Interviewer: How does a small protein grip strands and loops where greasy leucine and isoleucine side chains lie among asparagines, threonines and aspartates? That is the problem posed by this site on a stalk domain-containing protein from Anaerotignum.

The target sequence is: SDTTGSTTKLTVPMGENYLTAGETQVTPDAPAYTNAEGYTMLPVRAISTSLGIDNNNVLWDQATRTVTILYGDRIISMTAGSSVMYVNGSSIPTSSSVEIVNDRTFLPMRDLATALGVTDLTWDTDPTTGKTTTVYMNANR

The starting minibinder, 86 residues long, is: DDLALLREEFSPAEVREILRALRRKLERAPDGDEKQAFNFFSMGRLSRGEREAVKAFLRANPGAVHLPFAEQKALQRAWIDRQLAQ

The predicted pose of the binder on its target:
């Protein structure tokens, strides 16, 4: 790392038009939300690029409604409405279906962390409702 | 420019060597289905430069990622030949 050990820290408040990558505030395409099944859904492109993936490595194929992420030695793909994602051709069931909201792809937070190889995933919850209020991801470089 | 990201990391001579090495590996790889394409990428003993070249191909041809490997191979080889001719 370039500062004697740097880690990209993402802070994603639910329902907000921003997230924080380190000290930088970023406007995602659409806010994180809790879906009808109760899963915390994160915006795939915004999270990926905030973790340092070049925007040109997040691909969209209109014919199949599939997002592909080219990340190091990983080719990750997910298709709208599917409850299966792929990492290097291995199928991985998702906790809830891939959703499209406002022309943006969303995936449950745990499944997105798995796809991107992020092991440091934590979150806060509202003690009254049990719903996630903020998601935290740390990606080691 | 399909090779823009490669040129940020590799010299022109290195890019040419990467593309030629990738082409040889594609020629030797057996045809197969979509799973074989992922196996080639992940397990095909590609150098980092060759892996970046496959990603450059996919950026230029995003629909190709789901094609059977036989079709992806043909498209990659044609794309490589076009890049080397420039």
């Amino acid at each position: 790392s370039d500062t004697t050990g740097s880690t990209t820290k993402l802070t994603v408040p639910m329902g907000e038009n921003y997230l924080t990558a380190g000290e930088t505030q970023v406007t995602p395409d659409a806010p994180a939300y809790t879906n009808a099944e109760g899963y915390t859904m994160l915006p795939v492109r915004a999270i990926s690029t905030s973790l340092g993936i070049d925007n040109n490595n997040v691909l969209w194929d209109q014919a199949t409604r599939t997002v592909t992420i080219l990340y190091g030695d990983r080719i990750i793909s997910m298709t709208a409405g599917s409850s299966v994602m792929y990492v290097n051709g291995s199928s991985i069931p998702t906790s809830s279906s891939v959703e499209i909201v406002n022309d943006r792809t969303f995936l449950p937070m745990r499944d997105l962390a798995t796809a991107l190889g992020v092991t440091d995933l934590t979150w806060d919850t509202d003690p009254t409702t049990g719903k996630t209020t903020t998601v935290y991801m740390n990606a080691n470089r | 420019d399909d090779l823009a990201l490669l040129r940020e990391e590799f010299s022109p001579a290195e890019v040419r060597e990467i593309l030629r090495a990738l082409r040889r590996k594609l020629e030797r790889a057996p045809d197969g289905d979509e799973k074989q394409a992922f196996n080639f990428f992940s397990m095909g003993r590609l150098s980092r430069g060759e892996r970046e070249a496959v990603k450059a191909f996919l950026r230029a041809n995003p629909g190709a990622v789901h094609l059977p490997f036989a079709e992806q191979k043909a498209l990659q080889r044609a794309w490589i030949d076009r890049q080397l001719a420039q």

Designer: It has to cover the nonpolar patches while accommodating their polar neighbors. All the structures and effects we discuss come from computer prediction, with nothing measured.

In the starting model, the binder's third helix lays Arg51, Lys55, Leu58 and Arg59 across the target's Asp73, Leu70, Leu59 and Asn57. A binder loop carrying Phe38 and Phe41 covers the target's Ile75, while the binder's Pro62 and His66 reach target Leu59 and Thr66. Each mutant is compared with the parent, meaning the best design so far.

Interviewer: What happens with Glu8 to Asp, in the binder's first helix?

Designer: Predicted binding is essentially unchanged. The side chain shortens but keeps its charge, and neither version makes steady contact with the target. The parent stays.

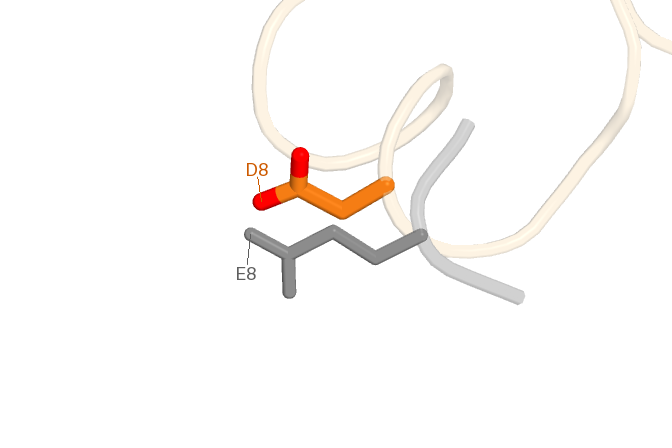
Glu8 to Asp, with the old side chain gray and the new one orange; target residues, blue in these close-ups, are too distant to appear here. Here and below, any dashes link polar atoms that lie close in one sampled model; the text follows the consensus of the predictions, so the two can differ.

Interviewer: What about Phe41 to Gln, Arg51 to Ser and Gly63 to Asn together?

Designer: That mutant is expected to be a weaker binder, and we keep the parent. Phe41 rests on the target's Asp73 and Ile75, whereas Gln41 meets its Asn88. Ser51 loses the arginine's contact with Asp73, and position 63 only grazes target Asp61 either way. Losing an aromatic ring and a positive charge near Asp73 could both matter, but the whole pose shifts, so the causes are entangled.

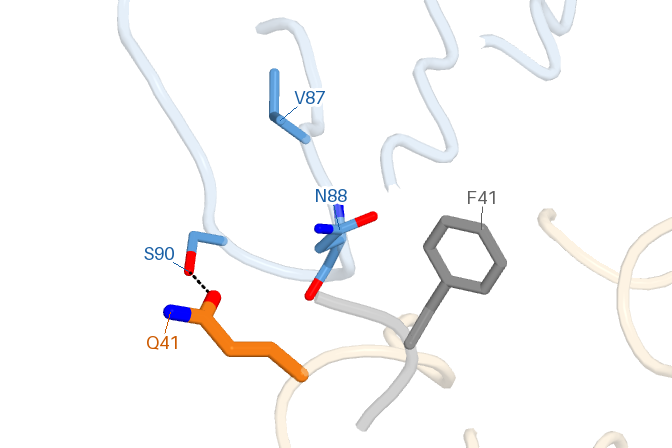
Phe41 to Gln near target Val87, Asn88 and Ser90, with the old binder laid onto the new pose.

Interviewer: And Arg59 to Met, in the third helix?

Designer: The predicted effect is strongly negative, and the mutant is dropped. The binder's Arg59 lies against the target's Asn56 and Leu59 and hydrogen-bonds to its Asn57. With methionine, the model finds no reliable placement for the binder. Methionine is long and flexible but lacks arginine's charge and hydrogen-bond donors, which suggests that the polar tip matters.

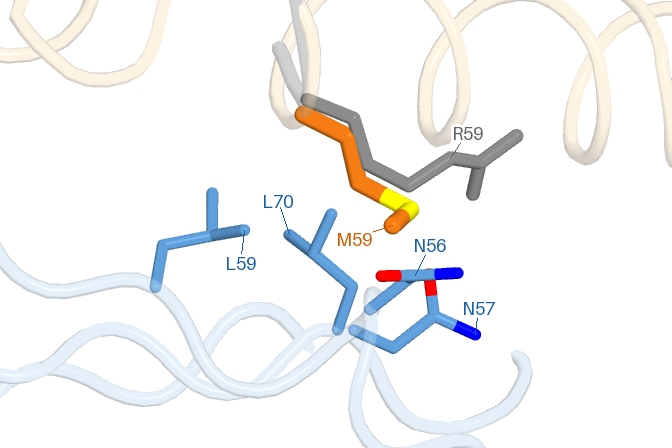
Arg59 to Met, laid onto the parent's pose beside target Asn56, Asn57, Leu59 and Leu70.

Interviewer: Suppose we combine Lys35 to Glu, Phe41 to Ile and Lys55 to Leu.

Designer: The combination is predicted to bind far more weakly. In the parent, which stays, Lys35 touches target Gly89, Phe41 covers Asp73 and Ile75, and Lys55 lies on Leu70 while hydrogen-bonding to the backbone of Gly72. The mutant has no dependable pose. With three contact residues altered at once, none can be singled out.

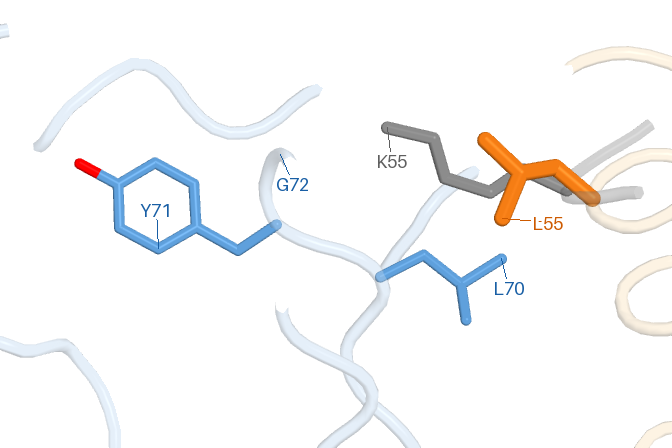
Lys55 to Leu beside target Leu70, Tyr71 and Gly72.

Interviewer: How do Leu5 to Glu, Arg45 to Gly and Lys55 to Tyr fare?

Designer: The predicted effect is about neutral, so none is carried forward. Tyr55 keeps the contact with target Leu70 and a hydrogen bond to the Gly72 backbone, and also reaches Ile75. In the first helix, Leu5 only brushes target Asn57; Glu5 hydrogen-bonds to Asn56 but brings its negative charge near the target's Asp54. Position 45 has no steady contact either way. Gains and repulsion may cancel here.

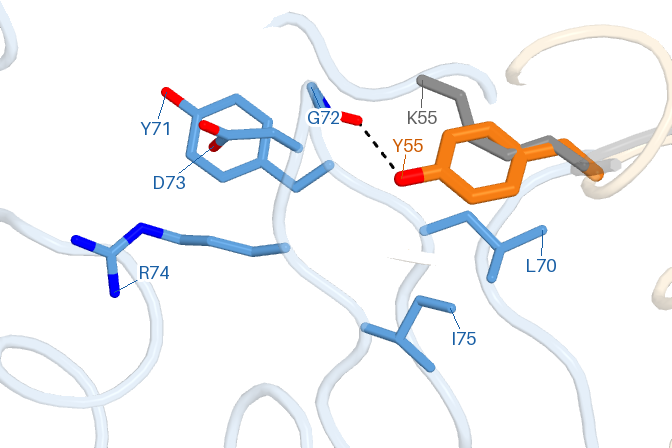
Lys55 to Tyr among target Leu70, Gly72, Ile75 and their neighbors.

Interviewer: Take Phe41 to Thr, Lys55 to Val and Arg59 to Ser.

Designer: They are predicted to diminish binding sharply, and the parent stands. Three long or bulky side chains become short ones, plausibly too short for their old contacts with the target's Ile75, Leu70 and Asn57, respectively. No credible pose emerges to show which loss matters most.

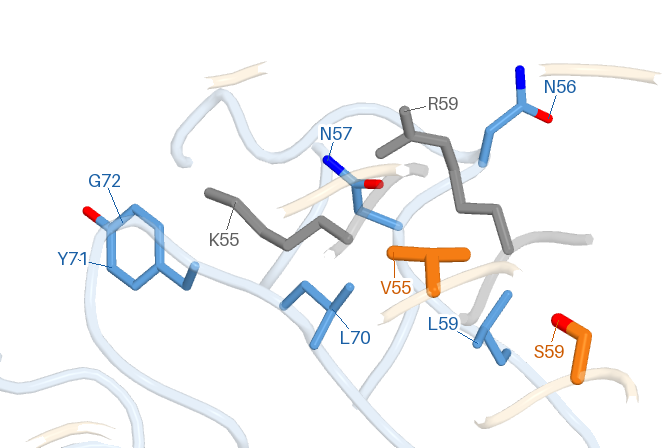
Lys55 to Val and Arg59 to Ser near target Asn57, Leu59, Leu70 and Gly72.

Interviewer: What does Arg59 to Gly do alone?

Designer: This mutant is expected to be a much weaker binder, and it is set aside. Glycine has no side chain to lean on target Asn56 and Leu59 or bond to Asn57, and the binder's placement becomes uncertain. Glycine can also loosen a helix, but methionine suits helices and fares poorly too, so the missing arginine is the simpler explanation.

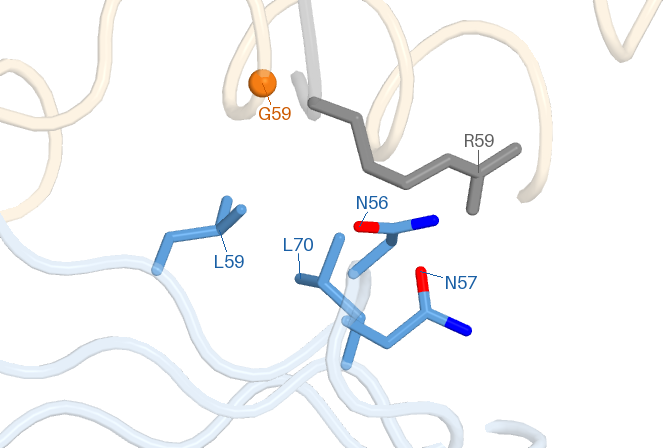
Arg59 to Gly, with target Asn56, Asn57, Leu59 and Leu70.

Interviewer: And Lys55 to Phe by itself?

Designer: It is predicted to bind more tightly, and it becomes the parent. The ring gives up lysine's hydrogen bond to the target's Gly72 backbone but lies against both Leu70 and Ile75. The binder's Leu58 now reaches Ile75 as well. Covering those nonpolar side chains with a broad, flat ring seems worth more than the lost bond.

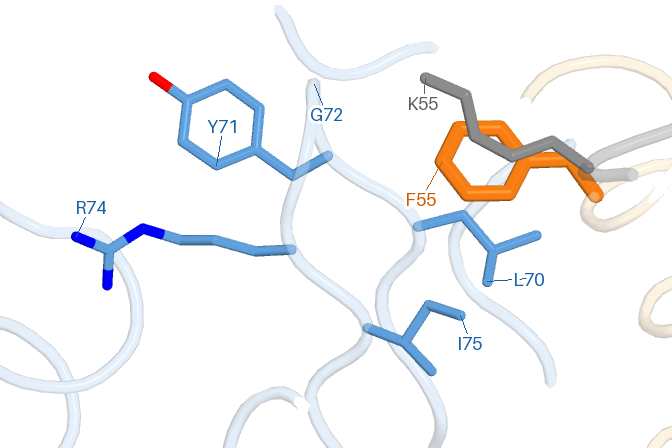
Lys55 to Phe beside target Leu70, Tyr71, Gly72 and Ile75.

Interviewer: What comes of Ala37 to Gly, Gly44 to Ser and Pro62 to Ile, all in binder loops?

Designer: The predicted effect is positive, and all three pass into the new parent. Positions 37 and 44 have no steady target contact before or after. Pro62 by now touches target Leu59 and Asp61, whereas Ile62 touches only Asp61. The binder's Phe55 also leaves Ile75, sitting against target Leu70 and Tyr71. These contacts don't explain the gain; altered loop flexibility is one possibility.

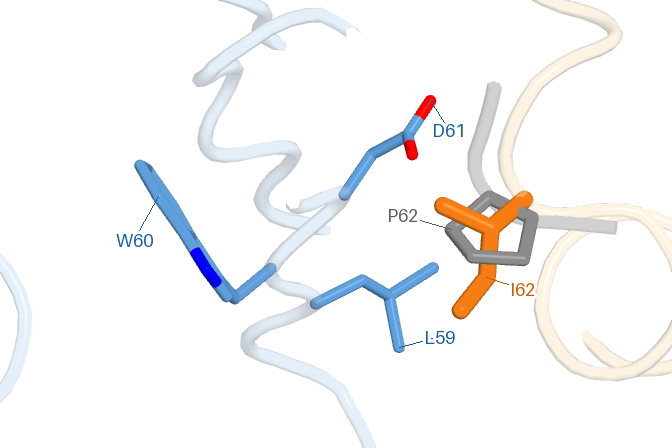
Pro62 to Ile next to target Leu59, Trp60 and Asp61.

Interviewer: How about Arg51 to Gln with Phe55 to Leu?

Designer: That pair is predicted to bind much more weakly, so the parent remains. Glutamine removes the positive charge beside target Asp73, and leucine offers less surface than the ring resting on Leu70 and Tyr71. Either could contribute, and the model gives no trustworthy arrangement to inspect.

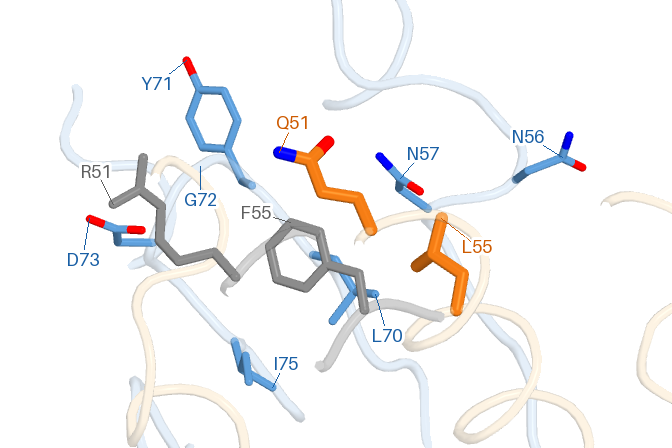
Phe55 to Leu and Arg51 to Gln near target Leu70, Tyr71, Asp73 and Ile75.

Interviewer: Then Glu9 to Val with Phe55 to Met?

Designer: A far weaker binder is expected, and neither mutation is kept. Position 9 stays clear of the target. Met55 trades the ring's contact with target Tyr71 for Asn57, Leu59 and Ile75, while retaining Leu70. But the pose shifts, and the binder's Phe38, Met43 and Leu58 lose their respective contacts with Ile75, Asp73 and Leu70. One side chain can touch more neighbors while the interface as a whole suffers.

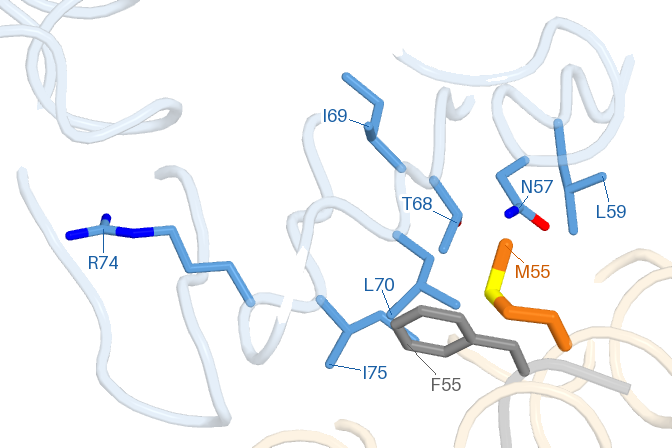
Phe55 to Met among target Asn57, Leu59, Leu70 and Ile75.

Interviewer: What is the effect of Phe55 to Trp with Arg59 to Asn?

Designer: The predicted effect is heavily negative, leaving the parent in place. Tryptophan puts a larger ring where phenylalanine meets target Leu70 and Tyr71, and asparagine may be too short to reproduce arginine's bond to Asn57. There is no convincing pose. Since replacing Arg59 alone can do that, this says little about tryptophan.

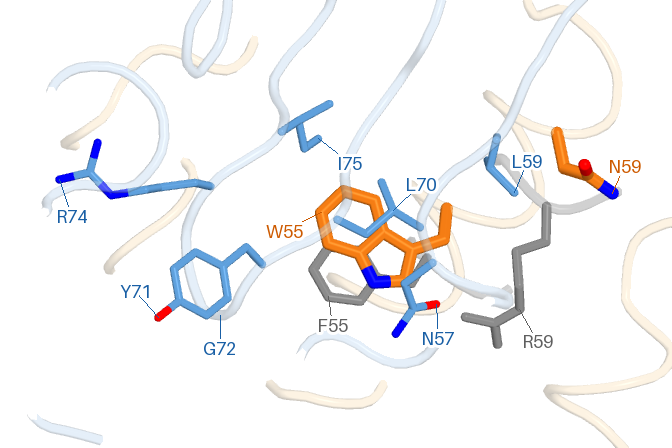
Phe55 to Trp and Arg59 to Asn near target Asn57, Leu59, Leu70 and Tyr71.

Interviewer: And Phe38 to Leu with Arg59 to Phe?

Designer: These are predicted to diminish binding greatly, and both are discarded. Leucine shrinks the loop side chain that covers target Ile75. Phenylalanine at 59 could in principle cover the target's Leu59, but cannot donate a hydrogen bond to Asn57. The binder has no well-defined placement, and Leu38's share of the loss is unknown.

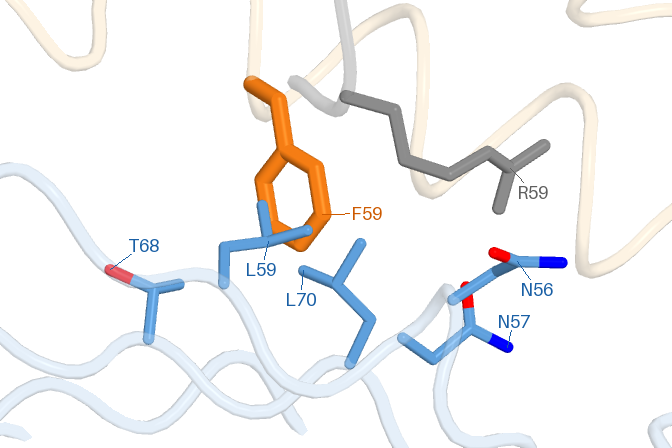
Arg59 to Phe, laid onto the parent's pose near target Asn56, Asn57 and Leu59.

Interviewer: What if we make Phe55 to Lys, restoring the starting residue?

Designer: The mutant is predicted to bind more weakly, so phenylalanine stays. Lysine keeps target Leu70 and regains the hydrogen bond to the Gly72 backbone, but loses Tyr71. The same preference in two different parents supports the idea that this spot rewards a ring over that bond.

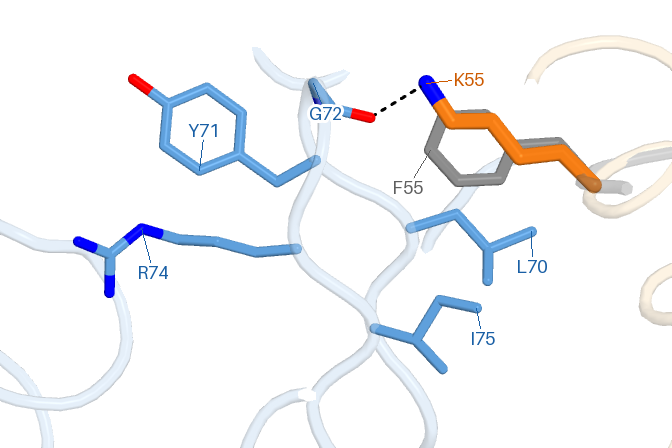
Phe55 to Lys beside target Leu70, Tyr71 and Gly72.

Interviewer: And Phe55 to Pro?

Designer: Proline is expected to make a much weaker binder, and it is not adopted. It still touches target Leu70 but no longer Tyr71. The binder's Phe40 picks up Asn88, while Arg51 loses Asp73 and Arg59 loses Asn56. Proline lacks the backbone NH that a helix uses for hydrogen bonding, so it may distort the helix carrying both arginines.

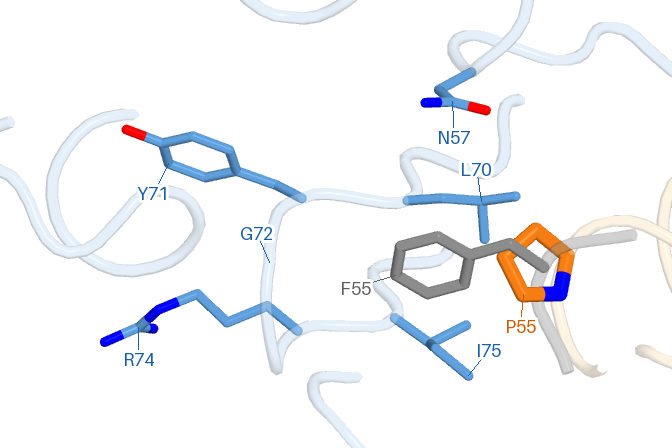
Phe55 to Pro near target Asn57, Leu70, Tyr71 and Ile75.

Interviewer: Where do His66 to Val and Gln76 to Met lead?

Designer: Together they are predicted to boost binding, and this mutant becomes the parent. The binder's loop residue His66 touches and hydrogen-bonds to the target's Thr64 and Thr66. Valine keeps both contacts without the bonds, perhaps fitting against the threonines' methyl groups. The binder's Asn39 and Val65 also gain contacts with target Gly89 and Ser77. Position 76, in the fourth helix, has no steady contact, but an indirect contribution remains possible.

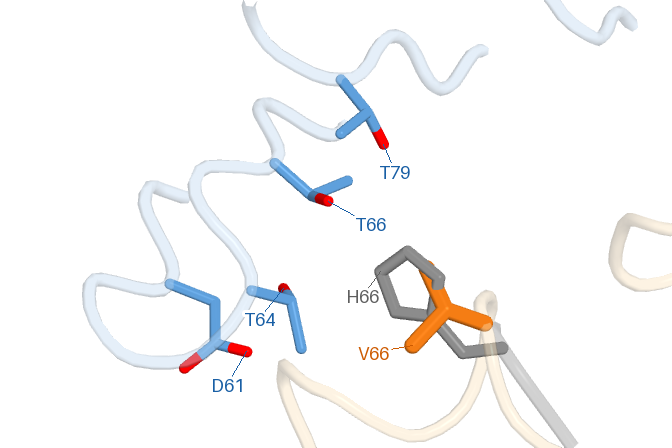
His66 to Val near target Asp61, Thr64, Thr66 and Thr79.

Interviewer: What about Asn39 to Asp with Phe55 to Asn?

Designer: Much weaker binding is predicted, and the parent is retained. Asp39 leaves target Gly89 and only skims Asn88. Asn55 keeps Leu70 but loses Tyr71. The binder's Phe38 gains a backbone hydrogen bond with Gly89, yet Met43 loses Asp73 and Arg59 loses Asn56. A small polar residue probably covers Leu70 poorly, though the new charge at 39 may also count.

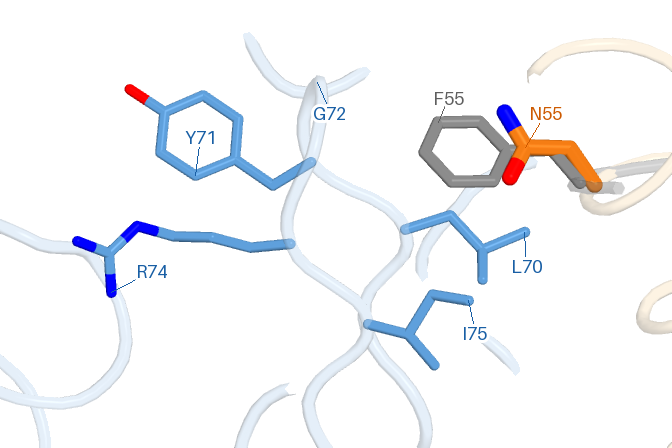
Phe55 to Asn beside target Leu70, Tyr71 and Ile75.

Interviewer: How does Gly37 to Ser with Val65 to Pro compare?

Designer: It is expected to bind about as well as the parent, which stays. Gly37 lightly brushes target Tyr86 and Gly89; Ser37 settles against Tyr86, while the binder's Gln36 loses that contact. Pro65 gives up valine's contact with target Ser77 and just reaches Thr68. These loop positions may be tolerant, or the changes may offset each other.

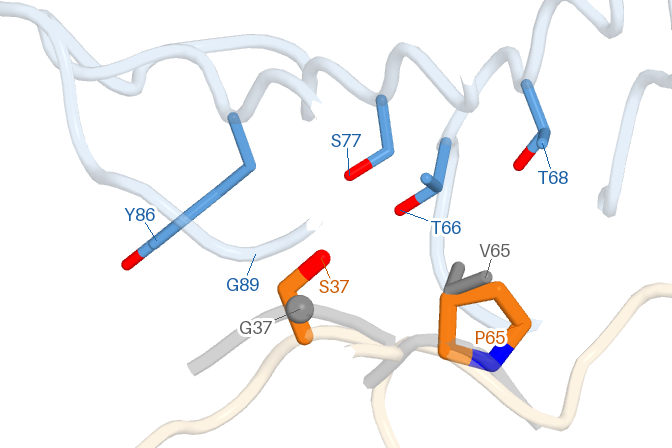
Gly37 to Ser and Val65 to Pro, with target Thr68, Ser77, Tyr86 and Gly89.

Interviewer: And Arg51 to Glu with Arg59 to Ser?

Designer: The predicted effect is severely negative, and neither is carried forward. Glutamate puts a negative charge where arginine meets target Asp73, inviting repulsion. Serine probably cannot span the arginine's contacts with Asn56, Asn57 and Leu59. No reliable pose remains, and the change at 59 could account for that alone.

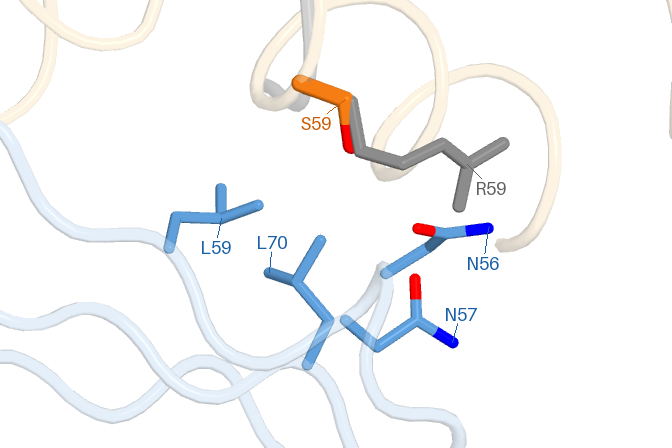
Arg59 to Ser, laid onto the parent's pose beside target Asn56, Asn57, Leu59 and Leu70.

Interviewer: Which design is best overall?

Designer: The one carrying Ala37 to Gly, Gly44 to Ser, Lys55 to Phe, Pro62 to Ile, His66 to Val and Gln76 to Met. It is predicted to bind far more tightly than the start, with a confidently modelled interface.

Its sequence is: DDLALLREEFSPAEVREILRALRRKLERAPDGDEKQGFNFFSMSRLSRGEREAVFAFLRANIGAVVLPFAEQKALMRAWIDRQLAQ

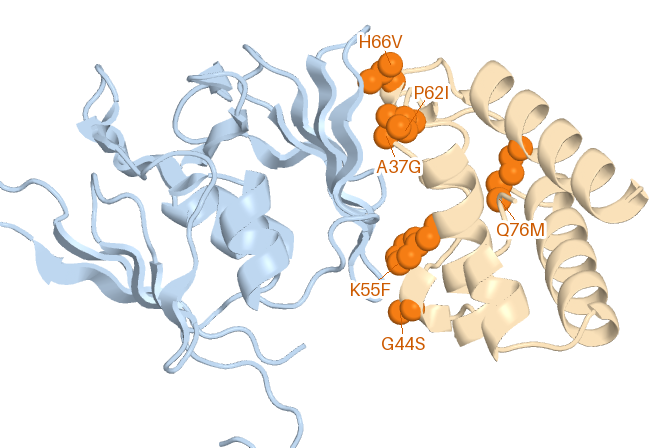
The final complex, with the target pale blue, the binder pale orange and side chains that differ from the start as orange spheres.

Interviewer: So what does this target want from a binder?

Designer: The predictions favor a helix with a nonpolar center flanked by arginines. The binder's Arg59 has the firmest support, lying along target Asn56 and Leu59 and hydrogen-bonding to Asn57. Position 55 favors phenylalanine against target Leu70 and Tyr71, with tyrosine tolerated in one combination, while the binder's Leu58 covers Leu70 and Ile75. Arg51 suits the target's Asp73, although its role is never isolated.

In the binder's loops, the favored design puts nonpolar Phe38 and Met43 on target Ile75, Ile62 on Leu59 and Asp61, Val65 on Ser77, and Val66 on Thr64 and Thr66. Polar Gln36 and Asn39 meet target Tyr86 and Gly89. None of these loop choices is tested alone.

The predictions argue against replacing Arg59 and against proline at 55. More tentatively, they disfavor small or nonaromatic side chains at 55, losing the ring at 41, and removing or reversing the positive charge that faces the target's Asp73.